Designing a minibinder against isopentenyl-diphosphate delta-isomerase

The surface this binder covers lies mostly near the N-terminus of isopentenyl-diphosphate delta-isomerase. It offers a strand with backbone available for hydrogen bonding, acidic side chains, and a nonpolar patch of leucines and isoleucine. Our 67-residue binder meets it with its third strand, the preceding loop and its helix.

Target sequence: MVEYVTLVNQNDEVIGEMEKMQAHELGLLHRAFSVFVFNSKNELLLQKRSSVKYHSSGLWTNTCCGHPRPDEEVKAAAKRRLKEEMGISCELNFKQTFLYKAKFGNGLTEHEVDHIFIAVYDGNVTPDPAEAEAYKWQPISQIKSEIKTNPEGFTFWFKEIINLF

Starting binder: MSFRIEIEVDDDGKFEIKAYIDLGDDDDDDDDREPPPFNVRNKKIATLRDALQIGIDAIENIAAQMQ

In silico complex, binder last:
Amino acid sequence: MVEYVTLVNQNDEVIGEMEKMQAHELGLLHRAFSVFVFNSKNELLLQKRSSVKYHSSGLWTNTCCGHPRPDEEVKAAAKRRLKEEMGISCELNFKQTFLYKAKFGNGLTEHEVDHIFIAVYDGNVTPDPAEAEAYKWQPISQIKSEIKTNPEGFTFWFKEIINLF
Amino acid sequence: MSFRIEIEVDDDGKFEIKAYIDLGDDDDDDDDREPPPFNVRNKKIATLRDALQIGIDAIENIAAQMQ
């Protein structure tokens, strides 16, 4: 199935839709979401991206991220992907948007208005191995320390967004 | 860089616009594989005038991003 993303201007206003890989090849600004799930001990759920992912494979990152489909409400997209990637169903609370642009060595560019969602969840985590090859719960202070020691083990967007916490 | 615009009307009288984006092919490589056509689309637009304006705004935004 061909996957489309929602192209937006810098005010998060829709300008159209484009095939996902083309949007990344051209570096065009599009809508995205990032989910940060915490447990009751205030530990963040991290995933290690599968080695078969198109970019940033094998790196640690926030709980879940992705793109709403055209005409898909962004919170609904975030809930859908959280269940697909990590086996989690829970309520998400919108925190803020975050605009960023990053070029990767494989010729792709992430250029996103990223909608950040937060949740609290203490249940089981069941990753889809095609999406995430590992997961762990970790306090924010320890994550930030590990990023300082080994920044290359983490995705670019996660290193940018974690500073909001 | 060049753009092509297609506008169609559906059975309900709603318009669809597609803006095709050609980045200017510097084609020194005779690879027979064609890249996928780039297009930006909008659907279910009420009037032709609105469809054209939406297409113009999208093209101008994309062109600004490509500079």
């Amino acid at each position: 199935m061909v996957e489309y993303v929602t192209l937006v201007n810098q005010n998060d206003e829709v300008i159209g839709e484009m095939e996902k890989m083309q949007a990344h090849e051209l570096g065009l600004l599009h809508r995205a979401f990032s989910v940060f799930v915490f447990n009751s001990k205030n530990e963040l759920l991290l995933q290690k991206r599968s080695s078969v992912k198109y970019h940033s494979s094998g790196l640690w990152t926030n709980t879940c991220c992705g793109h709403p489909r055209p005409d898909e409400e962004v919170k609904a997209a975030a809930k859908r992907r959280l269940k697909e990637e990590m086996g989690i169903s829970c309520e998400l609370n919108f925190k803020q948007t975050f605009l960023y642009k990053a070029k990767f060595g494989n010729g792709l560019t992430e250029h996103e208005v990223d909608h950040i969602f937060i949740a609290v969840y203490d249940g089981n985590v069941t990753p889809d191995p095609a999406e995430a090859e590992a997961y762990k719960w970790q306090p924010i202070s320890q994550i930030k320390s590990e990023i300082k020691t080994n920044p290359e083990g983490f995705t670019f967007w996660f290193k940018e967004i974690i500073n909001l916490f | 860089m060049s753009f092509r615009i297609e506008i169609e009307v559906d059975d309900d009288g709603k318009f669809e616009i597609k803006a095709y984006i050609d980045l200017g092919d510097d084609d020194d490589d005779d690879d027979d594989r064609e890249p996928p056509p780039f297009n930006v689309r909008n659907k279910k637009i009420a009037t032709l005038r609105d469809a054209l304006q939406i297409g113009i705004d999208a093209i101008e935004n994309i062109a600004a991003q490509m500079q």

Every structure and outcome here is computed, and none has been checked by experiment. Each candidate is made from, and compared with, the best design so far, called the reference.

1. What happens with N39P/M66L, one mutation in the loop and one in the helix? The pair is expected to enhance affinity greatly and becomes the reference. Binder Met66 only grazes target Leu26 and Leu28, whereas Leu66 settles against Leu28. Pro39, like the asparagine before it, makes little contact but may stiffen the loop. Binder Phe38 trades target Leu26 for Glu19, and Pro37 loses its backbone hydrogen bond to target Gln22. Either mutation could supply the gain.

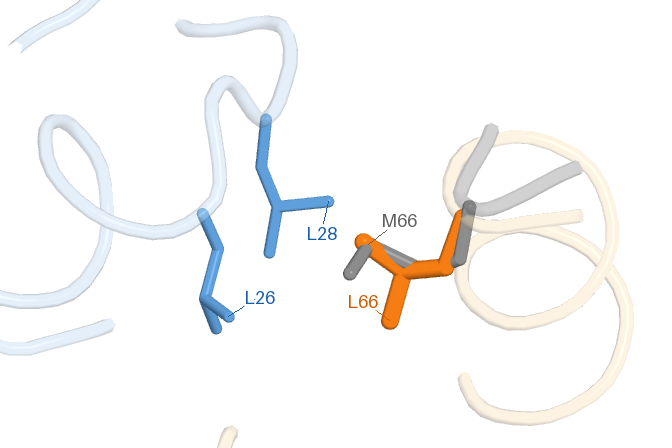
M66L is shown with the old side chain in gray, the new in orange, and target Leu26 and Leu28 in blue. Throughout, dashed lines are the polar contacts of just the one model drawn; only those that persist from model to model count as bonds in the text.

2. How does N42D/N61Y fare? It is far inferior by the score. In the reference, strand residue Asn42 hydrogen-bonds to the backbone of target Ile15, and helix residue Asn61 rests against the same isoleucine. The candidate cannot be placed reliably, so an unwelcome charge or an oversized ring remains conjecture.

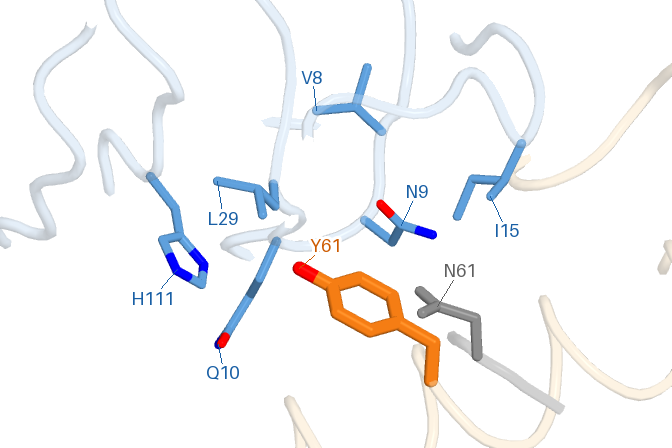
N61Y is shown among target residues including Asn9, Ile15 and Leu29.

3. And F38L/R41D? This pair is expected to reduce affinity sharply, and no dependable binding arrangement emerges. The reference's Phe38 lies against target Glu19 and Gln22, while its strand residue Arg41 hydrogen-bonds to target Tyr4 and forms a salt bridge with Glu17. Aspartate would plausibly repel that glutamate, though losing the ring may also matter.

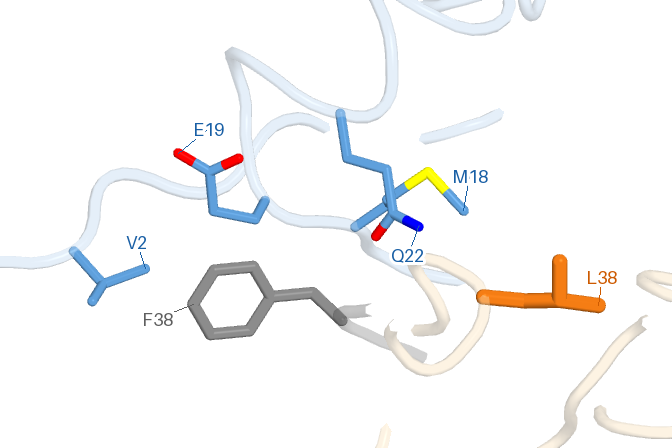
F38L is laid onto the earlier design's pose, near target Val2, Met18, Glu19 and Gln22.

4. What does I54K do in the helix? The candidate is superior by the score, and we carry it forward. Neither isoleucine nor lysine keeps a contact with the target, so the contacts leave this gain unexplained.

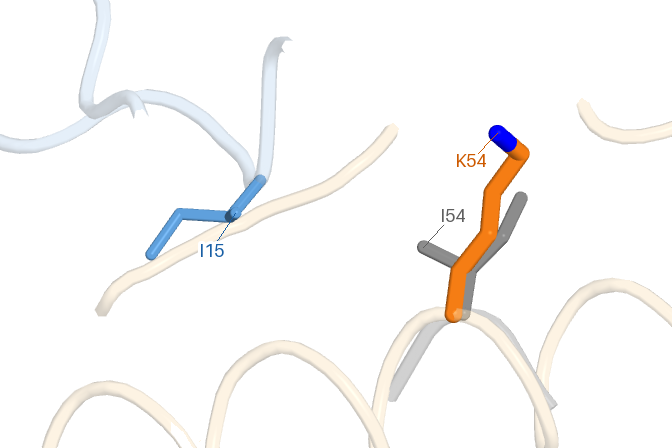
I54K is shown with target Ile15.

5. Suppose we make K44P/N61V? Affinity is expected to fall steeply. Val61 keeps target Ile15 and adds Asn9, binder Ile62 also reaches Ile15, and binder Lys43 pairs with target Asp71. However, Asn42 loses its hydrogen bond to the target backbone. Position 44 has no lasting contact either way, but proline lacks an amide hydrogen and may distort the third strand. We cannot separate the two effects.

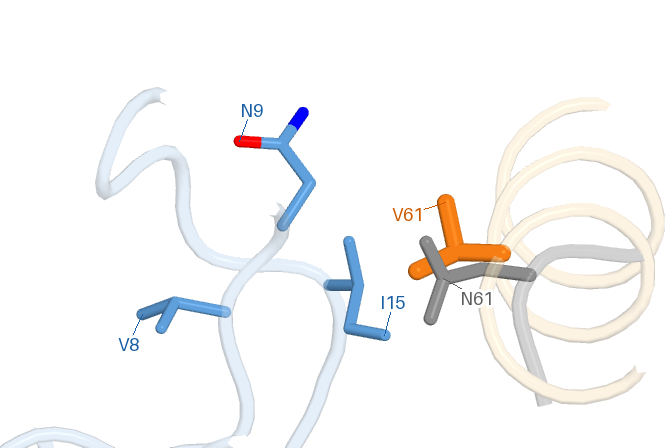
N61V appears beside target Val8, Asn9 and Ile15.

6. Where does F38Y/N42V take us? It is expected to enhance affinity, giving a new reference. Tyr38 preserves phenylalanine's contact with target Glu19 and the backbone hydrogen bond to Gln22. Val42 gives up the hydrogen bond to target Ile15, merely brushing it, and binder Val40 loses touch with target Gly16. Valine's preference for strands might compensate, but the contacts show no clear gain, and neither mutation is tested alone.

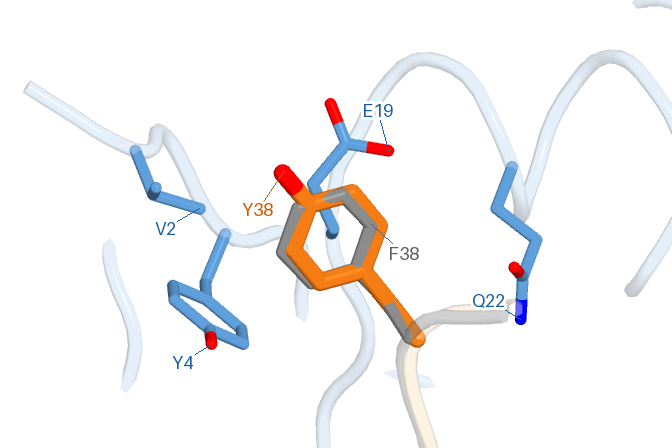
F38Y is drawn with target Val2, Tyr4, Glu19 and Gln22.

7. What about S2R/A19V, in the first and second strands? By the score, it is inferior. Neither position engages the target steadily, before or after. Binder Gln65 gains a hydrogen bond to target His111 while Ala58 leaves target Ile15, perhaps because the helix shifts.

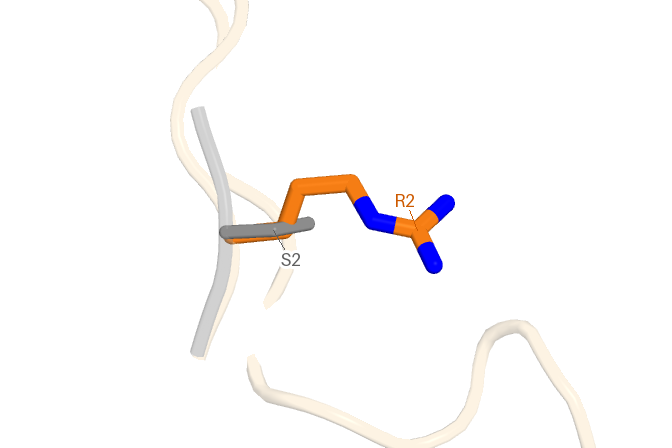
S2R is shown with no target residue close enough to draw.

8. Does E34G/I59T change anything? Yes, it is expected to reduce affinity. These loop and helix positions lack stable target contacts in both designs, yet binder Lys43 loses a salt bridge to target Glu17, and Ala58 loses target Ile15. A looser loop or a less stable helix could be responsible.

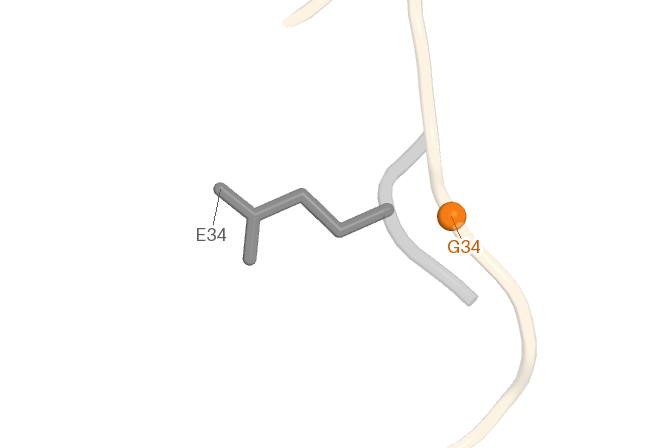
E34G appears without any nearby target residue.

9. What follows from reversing a charge in the third strand with K43E? The result is far inferior by the score. Lys43 lies along target Glu17 and forms a salt bridge with it, while Glu43 holds no contact, probably because like charges repel. The losses spread: binder Tyr38 releases target Glu19 and Gln22, and Arg41 loses its hydrogen bond to target Tyr4.

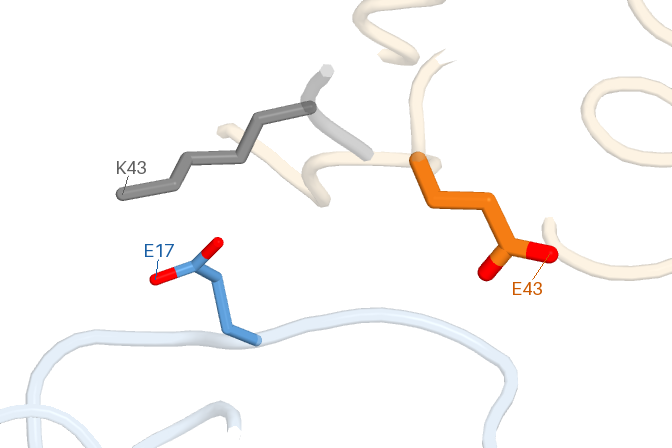
K43E is shown beside target Glu17.

10. How does a loop proline, D32P, compare? Predicted affinity is about the same, and the reference stays. Neither residue holds on to the target, and a new contact between binder Pro36 and target Gln22 brings no evident benefit.

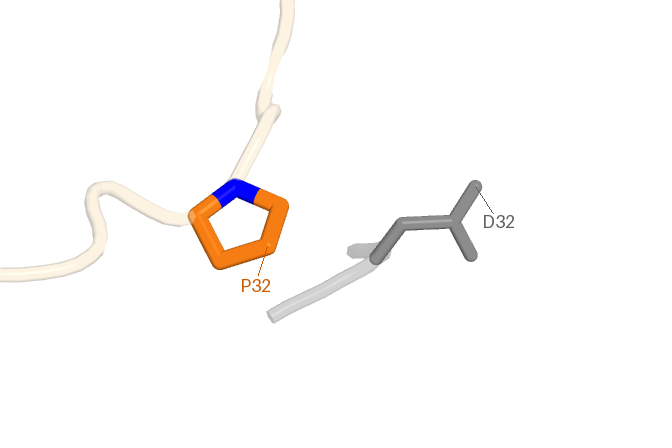
D32P is shown with the old binder laid onto the new pose and no target residue in range.

11. What should we expect of D11A/K14R? The score is essentially unchanged, so we keep the reference. Removing a loop charge and exchanging basic residues in the second strand alters positions with no regular partner on the target.

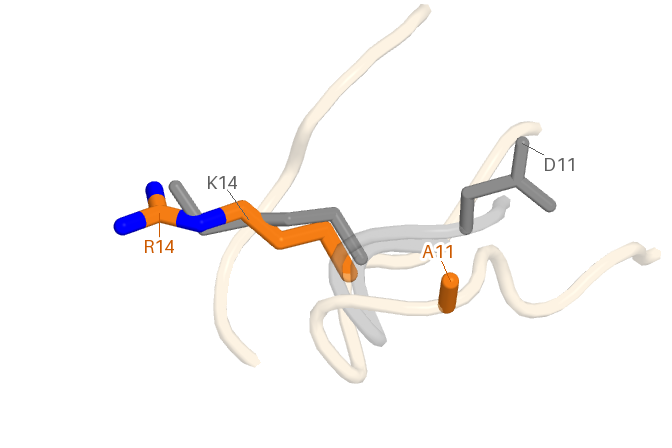
D11A and K14R are shown with no target residue near enough to include.

12. And if D12Q/R33N neutralizes two loop charges? This candidate is roughly level with the reference and is not adopted. Neither the old side chains nor the new amides maintain target contacts, which fits the lack of effect.

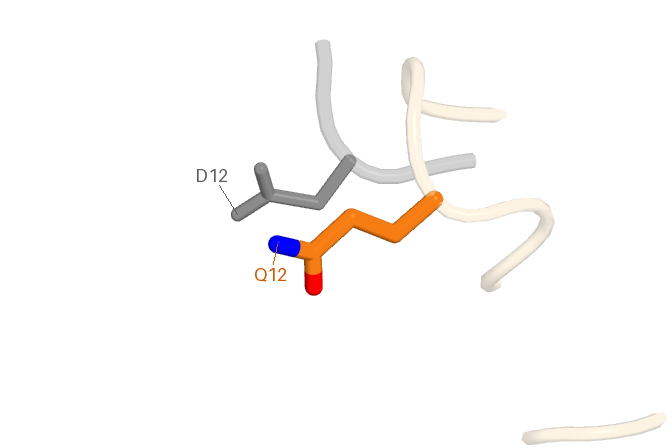
D12Q appears with no target residue within drawing distance.

13. What does histidine do in place of arginine, in R41H? It is expected to reduce affinity greatly. His41 retains the backbone-to-backbone hydrogen bond and packing with target Glu17, but loses the salt bridge and both interactions with Tyr4. Binder Tyr38 also shifts, exchanging its Glu19 contact and Gln22 hydrogen bond for packing against target Gln22 and Leu26. This single mutation suggests that arginine's reach and charge matter beyond the backbone pairing.

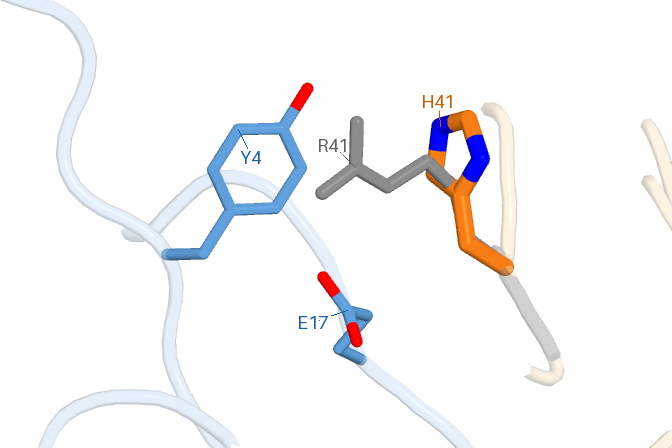
R41H is drawn with target Tyr4 and Glu17.

14. How do the nonpolar side chains of R41V/L66W perform? Together they are far inferior by the score. Val41, like histidine, keeps the backbone bond and packing with target Glu17 but forfeits the salt bridge and Tyr4. Trp66 covers target Leu26 and Leu28, as Leu66 does in this reference, and binder Ala58 loses target Ile15. The missing arginine is the likelier cause, although tryptophan may contribute.

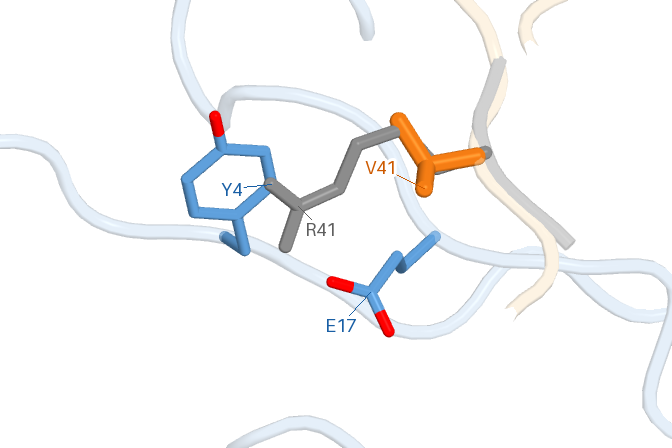
R41V appears next to target Tyr4 and Glu17.

15. What comes of Q65K in the helix? A large reduction in affinity is expected. Gln65 leans on target Leu28 and hydrogen-bonds to the backbone of Leu29, whereas the lysine variant has no trustworthy placement. A neutral amide, able to donate and accept hydrogen bonds, probably suits this leucine-rich spot better than a charge.

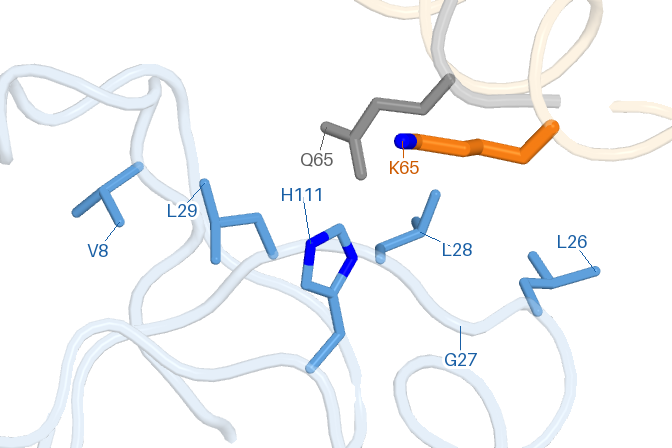
Q65K is shown among target residues including Leu28, Leu29 and His111.

16. What if V9K/I56R adds charges to the first strand and the helix? The score marks this candidate as far inferior. Neither site contacts the target consistently in either design, but binder Ala58 loses target Ile15 while Val40 gains target Met18. Replacing two nonpolar residues may disturb the binder's own core, though the contacts cannot establish that.

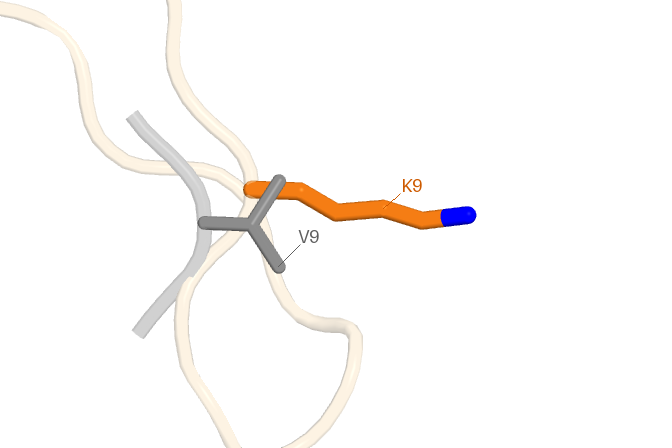
V9K is shown with no target residue close by.

The best design carries F38Y/N39P/N42V/I54K/M66L, from candidates 1, 4 and 6. It is far superior to the start by the score, and its interface is predicted with confidence.

Final binder: MSFRIEIEVDDDGKFEIKAYIDLGDDDDDDDDREPPPYPVRVKKIATLRDALQKGIDAIENIAAQLQ

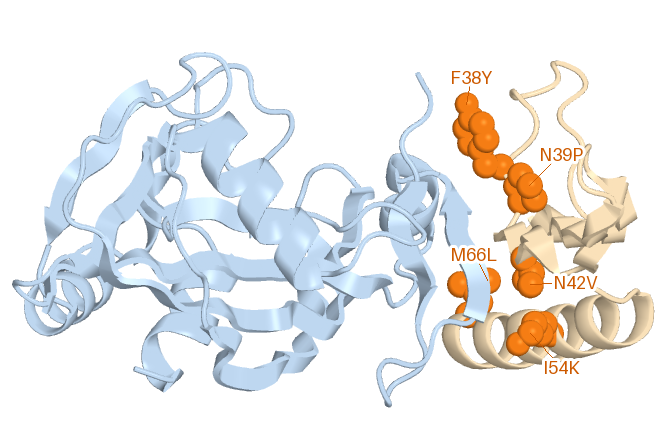
The whole final complex shows the target in pale blue, the binder in pale orange, and side chains that differ from the start as orange spheres.

What, then, does this target want? Along the binder's third strand, the predictions favor long, positive side chains facing target Glu17. Arg41 and Lys43 both form salt bridges with it, and Arg41 also pairs with its backbone and engages target Tyr4. Nearby, nonpolar Val40 meets target Leu7, and an aromatic residue at binder position 38 lies against target Glu19.

Along the helix, they favor Ala58 and Asn61 against target Ile15, nonpolar Ile62 and Leu66 against target Leu28, and the neutral amide of Gln65 bonding to the backbone of target Leu29. Binder Leu66 and loop residue Leu23 cover target Leu26.

The predictions argue against acidic residues facing target Glu17, shorter replacements for binder Arg41, and lysine at position 65. Proline at 44, tyrosine or valine at 61, and charges at 9 and 56 also deserve caution, although each is seen only as part of a pair.